Nanobody substitutions against a MafI family immunity protein

The binder, a nanobody, covers one face of a helix and the neighbouring strands on a MafI family immunity protein from Weeksellaceae. The surface mixes hydrophobic side chains with glutamates and lysines.

Target sequence: MNNLSIQIALDFVECTKEQKEKFLTHLEDLNWKPLNPNKLWIAEFIDVENKEDKLINIEKELIFAKEISNLYELDYAIIADDEIYFNQLT

Starting design: EVQLVESGGGLVQPGRSLTLSCAASGFTVSDDPMGWYRQAPGKQRELVAAIFRRNTYYADSVKGRFTISRDNAKNSIYLQMNSLRPEDTALYYCARRSGNLGLYNAVWGQGTQVTVSS

Co-folded model of the target and the binder:
Amino acid sequence: MNNLSIQIALDFVECTKEQKEKFLTHLEDLNWKPLNPNKLWIAEFIDVENKEDKLINIEKELIFAKEISNLYELDYAIIADDEIYFNQLT
Amino acid sequence: EVQLVESGGGLVQPGRSLTLSCAASGFTVSDDPMGWYRQAPGKQRELVAAIFRRNTYYADSVKGRFTISRDNAKNSIYLQMNSLRPEDTALYYCARRSGNLGLYNAVWGQGTQVTVSS
């Protein structure tokens, strides 16, 4: 049984409150929980068969959330145990 | 090679409908966030509609008039545009917006022109 606790670190760049709230609402709808609402979110996944596939799918959800929130730029890190994956979305 | 080819644009009168098609090759459309964007002359490109898994999104200016859909068998996405207005006149692009664990990758089609005029 492979359970994963994954964190997402966020850095919102030059956005309105409305844009940020849309993005964060989407994370809540995906069952992410805030550790620090503007900066750090966590989710737990059980019975993960392939860690890399799960991380890729999480990244795709972040890309979708960024696009539908009309954010110009979003920096994030996906933190999975001892691995950290950075990206800047524009 | 990943490619997106849009079609279905044209000249139509206000109030009429058009269906845009976007055929994808080199990847599976159900695997990635996909969207329709448009760019009118002198304006920035804007997101019109997007689809990923069971979620869809529409810009406020097109809600209730446009519908995005996906046909996995044809590896295509569509934009049904009803009640067209002159302000919908633009070059419409299909796009794939995907990452690969730190590698952000966007692929665009060449676009299809939609012109709404009397």

Numbering is sequential along each chain, not by an antibody scheme. The binder's CDR1 and CDR2 loops lie around target Lys60 and Phe64, its framework meets target Glu67 and Ile68, and CDR3 spans helix and strands. All structures and outcomes here are predictions, with no binding measurements behind them. Each variant is made from and compared with the reference, the best design so far.

1. Problem: If we make R97D, do we lose affinity? Solution: Yes, predicted affinity falls sharply. In CDR3, Arg97 forms a salt bridge with target Glu67 and a hydrogen bond to the backbone of target Thr90. Aspartate probably repels that glutamate, though the variant yields no reliable complex.

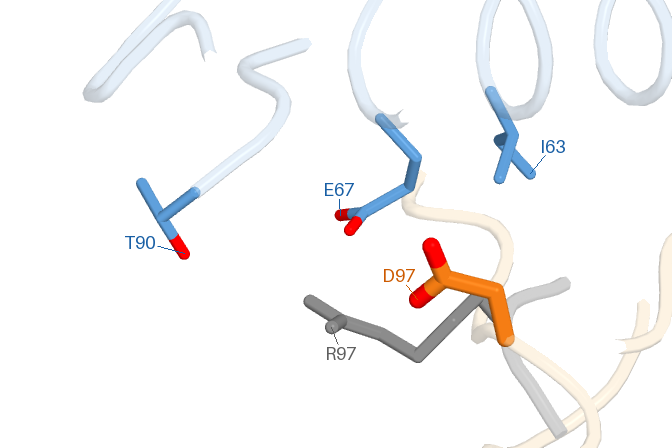
R97D, with the old side chain gray, the new one orange, and target Ile63, Glu67 and Thr90 blue. Here and below, any dashes link polar atoms that lie close in one sampled model; the text goes by what most predictions agree on, which may be fewer bonds.

2. Problem: Judge the R97S/G99A/G102N variant: does binding to the target drop? Solution: Yes, modelled binding drops steeply. Serine cannot keep the salt bridge to target Glu67, and two CDR3 glycines beside target Glu59 acquire side chains that may restrict the loop. No dependable structure separates these effects.

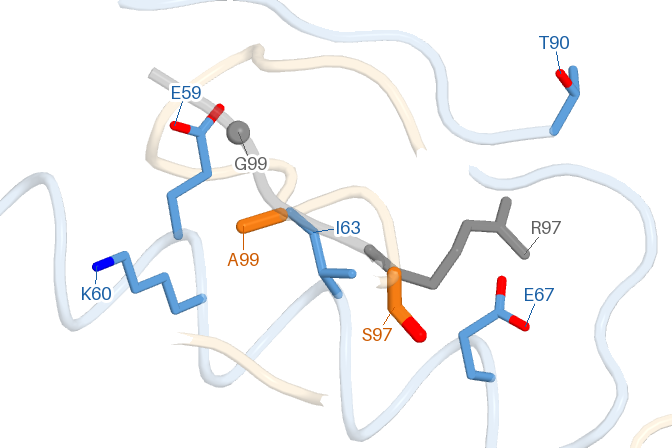
R97S/G99A laid onto the reference pose, with target Glu59, Ile63 and Glu67.

3. Problem: How does A106V affect recognition of the target? Solution: Predicted recognition improves, and this variant becomes the reference. Neither side chain at this CDR3 position steadily contacts the target, so valine may act by shaping the loop. Binder Pro33 and Arg97 gain contact with target Ile63, and binder Tyr104 hydrogen-bonds to the target's Thr90 backbone, although some packing elsewhere is lost.

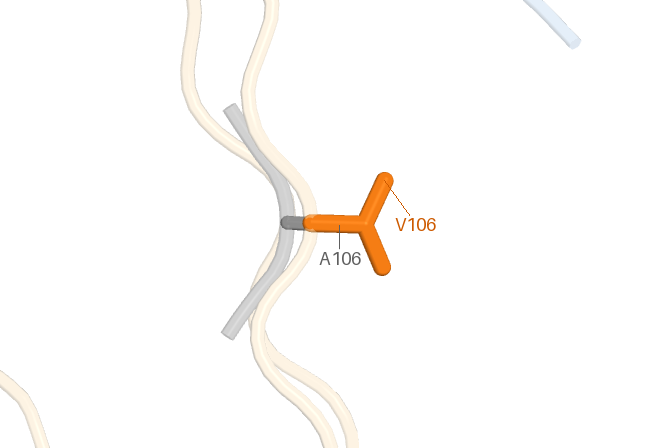
A106V, with no target residue near enough to draw.

4. Problem: If we make I51P/N100I/Y104F, do we lose affinity? Solution: Yes, computed affinity falls greatly, and no clear pose emerges. Binder Ile51 only grazes target Phe64, but proline may distort CDR2. In the reference, binder Asn100 bonds through its backbone to target Glu59, and binder Tyr104 bonds to target Thr90, presumably through the hydroxyl that phenylalanine lacks. Any of these substitutions could contribute.

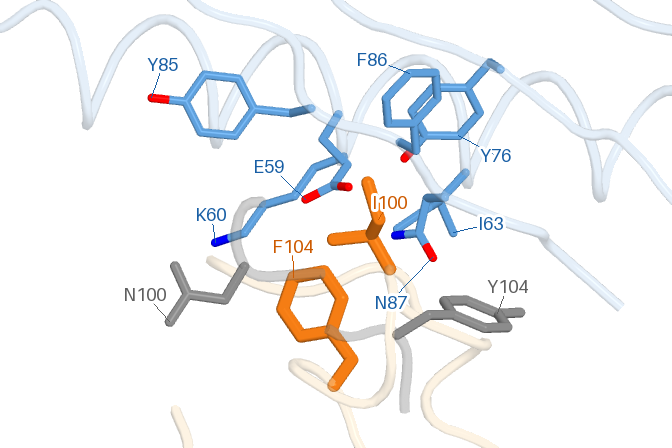
N100I/Y104F laid onto the reference pose, with target Glu59, Ile63 and Asn87.

5. Problem: Judge Y57R: does binding drop? Solution: No, predicted binding holds about steady, and the reference keeps Tyr57. Either CDR2 side chain rests against target Ile68. That shared packing may matter more than the like charge arginine brings near target Lys22.

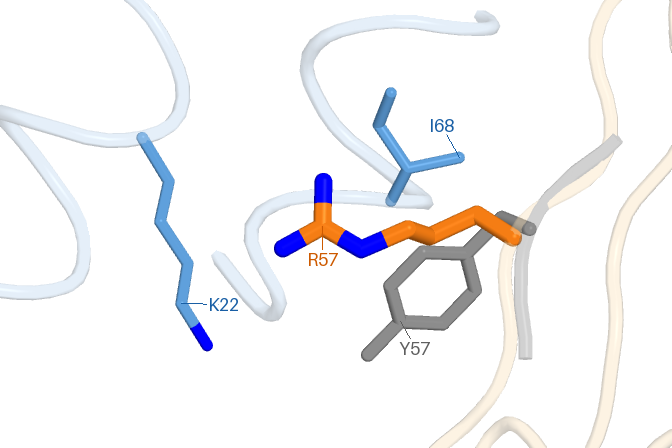
Y57R beside target Lys22 and Ile68.

6. Problem: What does R97W/L103Y/Y104D do to recognition? Solution: Modelled recognition improves, and all three CDR3 substitutions enter the reference. Binder Trp97 retains packing against target Ile63 and Glu67, giving up the salt bridge but removing a positive charge near target Lys66. Binder Asp104 keeps contact with target Leu89 and trades target Ile63 and Thr90 for a hydrogen bond to Asn87. Binder Tyr103 only brushes the surface. The credit cannot be divided from this comparison.

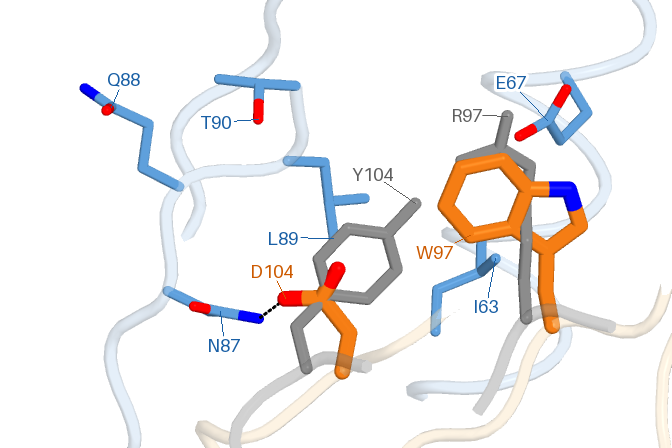
R97W/Y104D with target Ile63, Glu67, Asn87 and Leu89.

7. Problem: If we make D31W/W97S/N100H, do we lose affinity? Solution: Yes, a large loss is predicted. Serine is probably too small to replace binder Trp97 against target Ile63 and Glu67. Binder Asp31 in CDR1 and Asn100 in CDR3 bond through their backbones, so their replacements are hard to interpret without a trustworthy pose.

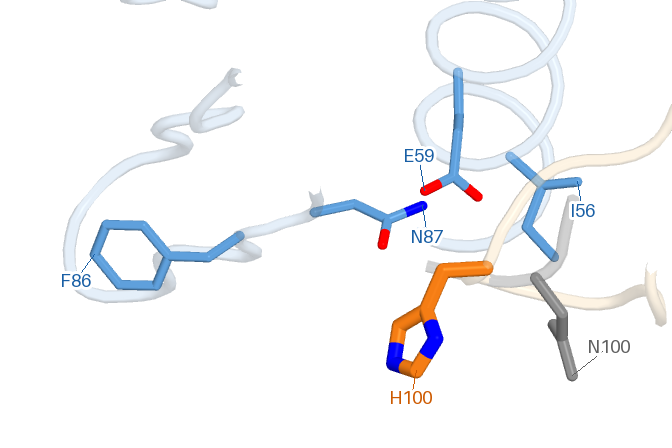
N100H laid onto the reference pose, with target Ile56, Glu59, Phe86 and Asn87.

8. Problem: Judge I51P/Y103W/D104E: does binding drop? Solution: Yes, computed binding drops heavily, leaving the binder's placement uncertain. Proline again may disturb CDR2, tryptophan enlarges a lightly touching CDR3 residue, and glutamate may be too long to preserve the bond to target Asn87. None is tested alone.

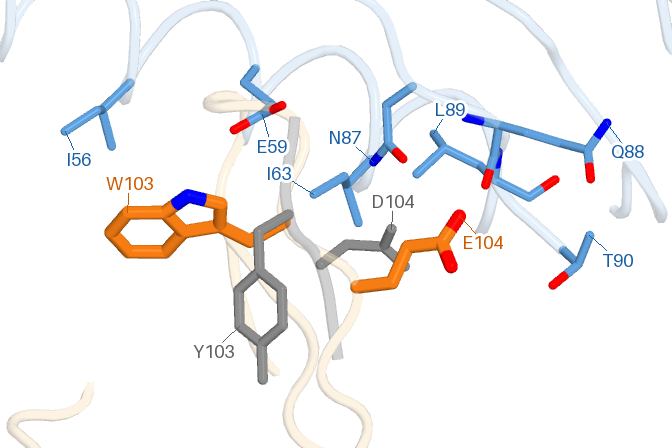
Y103W/D104E laid onto the reference pose, with target Glu59, Asn87 and Leu89.

9. Problem: How does G99V affect recognition? Solution: Predicted recognition suffers. Valine packs against target Glu59 and Lys60, which glycine only skims, but hydrogen bonds from binder Asn100 to target Glu59 and binder Asp104 to target Asn87 disappear. In this version of CDR3, the added packing seems not to repay those losses.

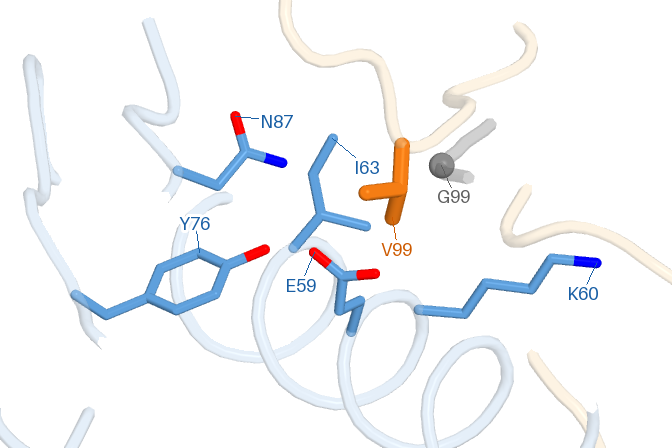
G99V with target Glu59, Lys60, Ile63 and Asn87.

10. Problem: If we make W97R, do we lose affinity? Solution: Yes, expected affinity falls. Arginine restores the salt bridge to target Glu67, but also the like charge near target Lys66, while binder Asp104 loses its bond to target Asn87. Tryptophan appears to suit this particular loop better.

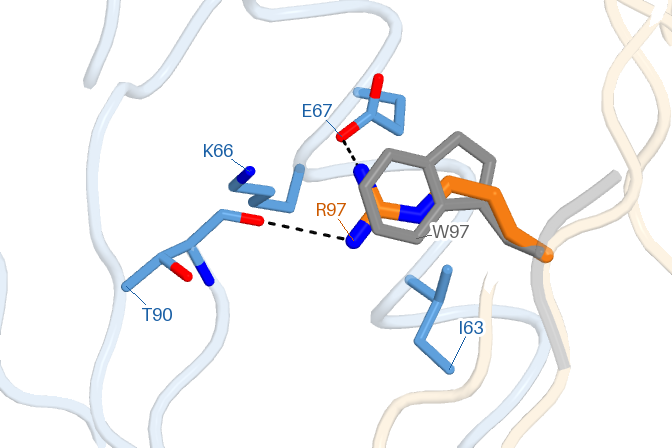
W97R with target Ile63, Lys66, Glu67 and Thr90.

11. Problem: Judge D31W/A50W/D104I: does binding drop? Solution: Yes, predicted binding drops markedly, with no convincing complex. Binder Ala50 in CDR2 sits against target Phe64, where tryptophan may not fit. Another tryptophan replaces binder Asp31 beside target Lys60, and isoleucine's side chain cannot hydrogen-bond to target Asn87. The individual costs are unknown.

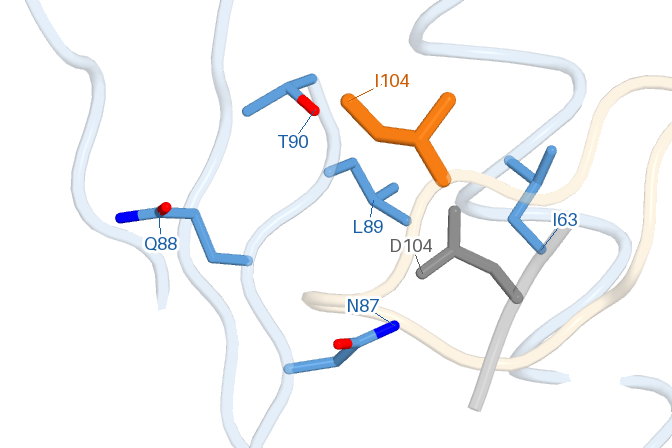
D104I laid onto the reference pose, with target Ile63, Asn87 and Leu89.

12. Problem: What does W97M/S98R/G102V do to recognition? Solution: Modelled recognition suffers badly. Methionine keeps tryptophan's packing partners, arginine bonds to target Thr90, and valine reaches target Ile56. However, binder Leu101 leaves that isoleucine, and binder Asp104 releases target Asn87 and Leu89. The new contacts may come at the expense of more useful ones.

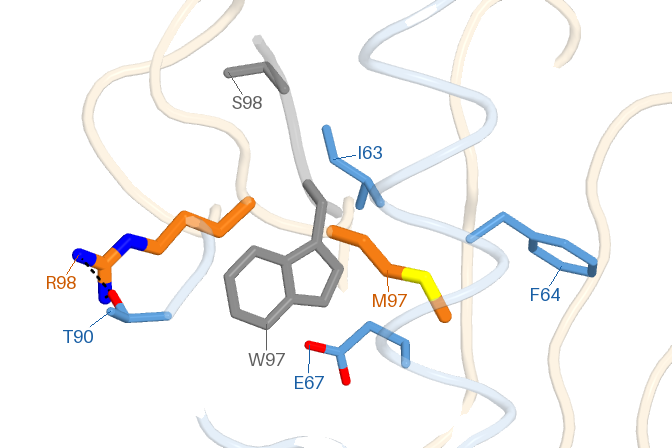
W97M/S98R with target Ile63, Phe64, Glu67 and Thr90.

13. Problem: If we make Y103R, do we lose affinity? Solution: Yes, computed affinity falls. Both side chains scarcely reach target Glu59 and Asn87, so direct contacts do not explain it. Binder Asp104 loses its bond to target Asn87, suggesting an indirect effect on CDR3.

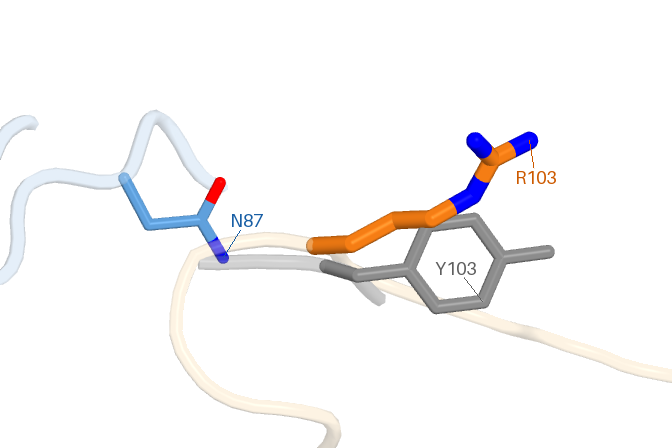
Y103R beside target Asn87.

14. Problem: Judge P33L/Y57R/L101I: does binding drop? Solution: Yes, predicted binding drops sharply, and the pose is unresolved. In the reference, CDR1 Pro33 lies against target Lys60 and Phe64, and CDR3 Leu101 nestles among target Leu55, Ile56 and Tyr85. Y57R alone is about neutral in variant 5, so altered shape at one or both of these sites is the likelier cause.

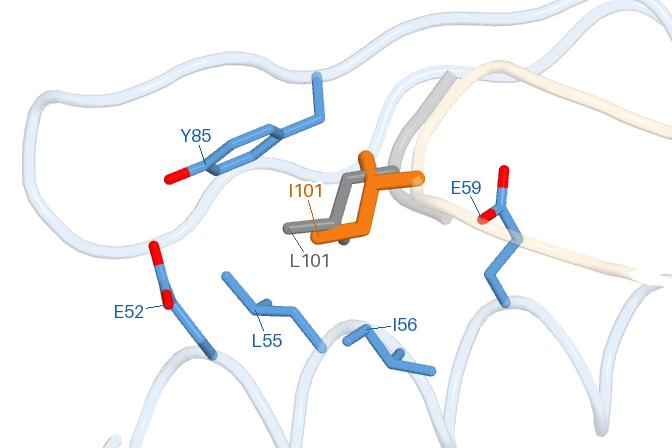
L101I with target Leu55, Ile56, Glu59 and Tyr85.

15. Problem: How does S98F/G99Y/Y103N affect recognition? Solution: Predicted recognition suffers greatly. Binder positions 98 and 103 stay marginal, while Tyr99 bonds to target Glu59 and packs against it and Ile63. Binder Asn100 loses its backbone bond to that glutamate, and binder Leu101 leaves target Leu55 and Ile56, suggesting that added bulk displaces the loop.

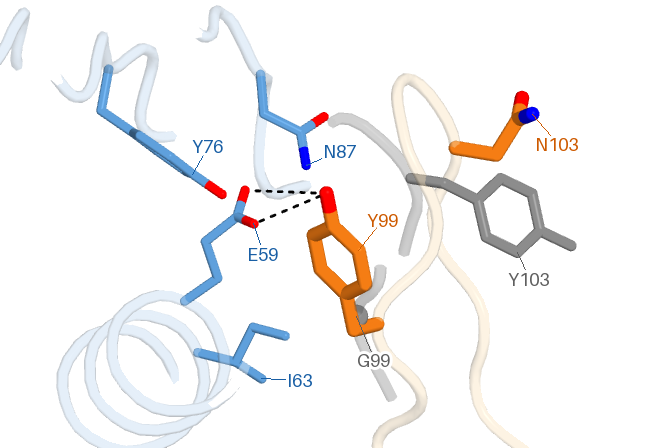
G99Y/Y103N with target Glu59, Ile63, Tyr76 and Asn87.

16. Problem: If we make W97R/G99V/D104Y, do we lose affinity? Solution: No, we gain predicted affinity, and this variant becomes the reference. Binder Tyr104 replaces aspartate's bond to target Asn87 with broader packing across target Ile63, Leu89 and Thr90. Both it and binder Arg97 bond to the Thr90 backbone, and the salt bridge to target Glu67 returns. Binder Val99 covers target Glu59, Lys60 and Ile63, though binder Asn100 loses its backbone bond. W97R and G99V each hurt alone, perhaps because they disrupt an aspartate contact that a loop carrying Tyr104 does not need.

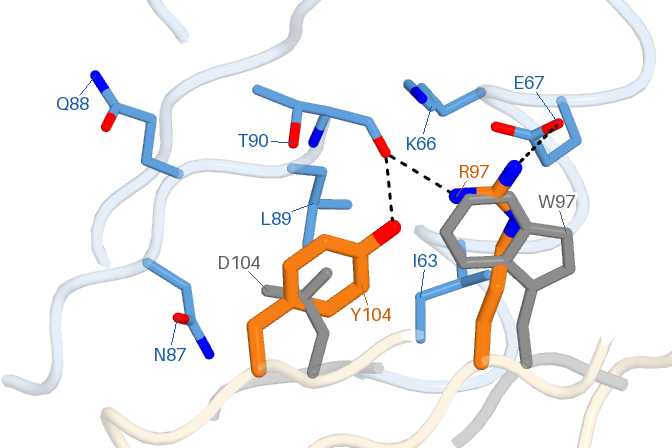
W97R/D104Y with target Ile63, Glu67, Leu89 and Thr90.

Variant 16 is the best overall. It differs from the start by G99V/L103Y/A106V and is predicted to bind far better.

Final design: EVQLVESGGGLVQPGRSLTLSCAASGFTVSDDPMGWYRQAPGKQRELVAAIFRRNTYYADSVKGRFTISRDNAKNSIYLQMNSLRPEDTALYYCARRSVNLGYYNVVWGQGTQVTVSS

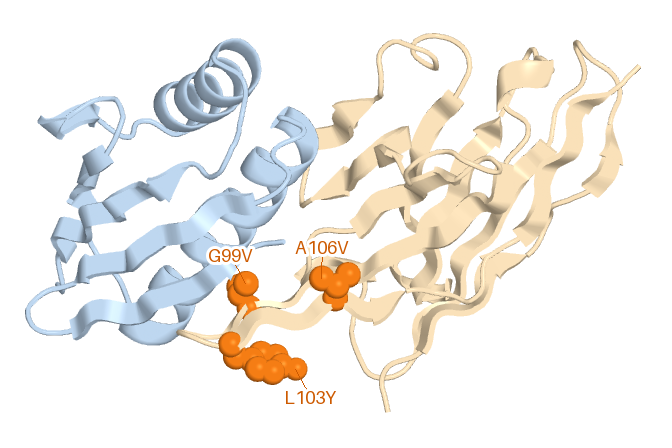
The final complex, with the target pale blue, the binder pale orange, and side chains that differ from the start as orange spheres.

The predictions favor a binder that covers the target's hydrophobic patches and pairs with the charges beside them. In CDR3, that means Leu101 against target Leu55, Ile56 and Tyr85, and a large side chain at 97 over target Ile63 and Glu67. Binder Arg97, Val99 and Tyr104 do best together, whereas the Asp104 loop prefers Trp97 and Gly99. Binder Val106 helps without steady contact, and tyrosine outperforms arginine at 103.

Elsewhere, the favored design keeps compact Pro33 on the helix, small Ala50 and aromatic Phe52 against target Phe64, acidic Asp32 by target Lys60, and Tyr37 bonded to target Glu67. Binder position 57 accepts tyrosine or arginine. The predictions argue against aspartate at binder position 97 and, less firmly because the substitutions come in groups, against serine there, proline at 51, and bulkier replacements at 50, 98 or 102.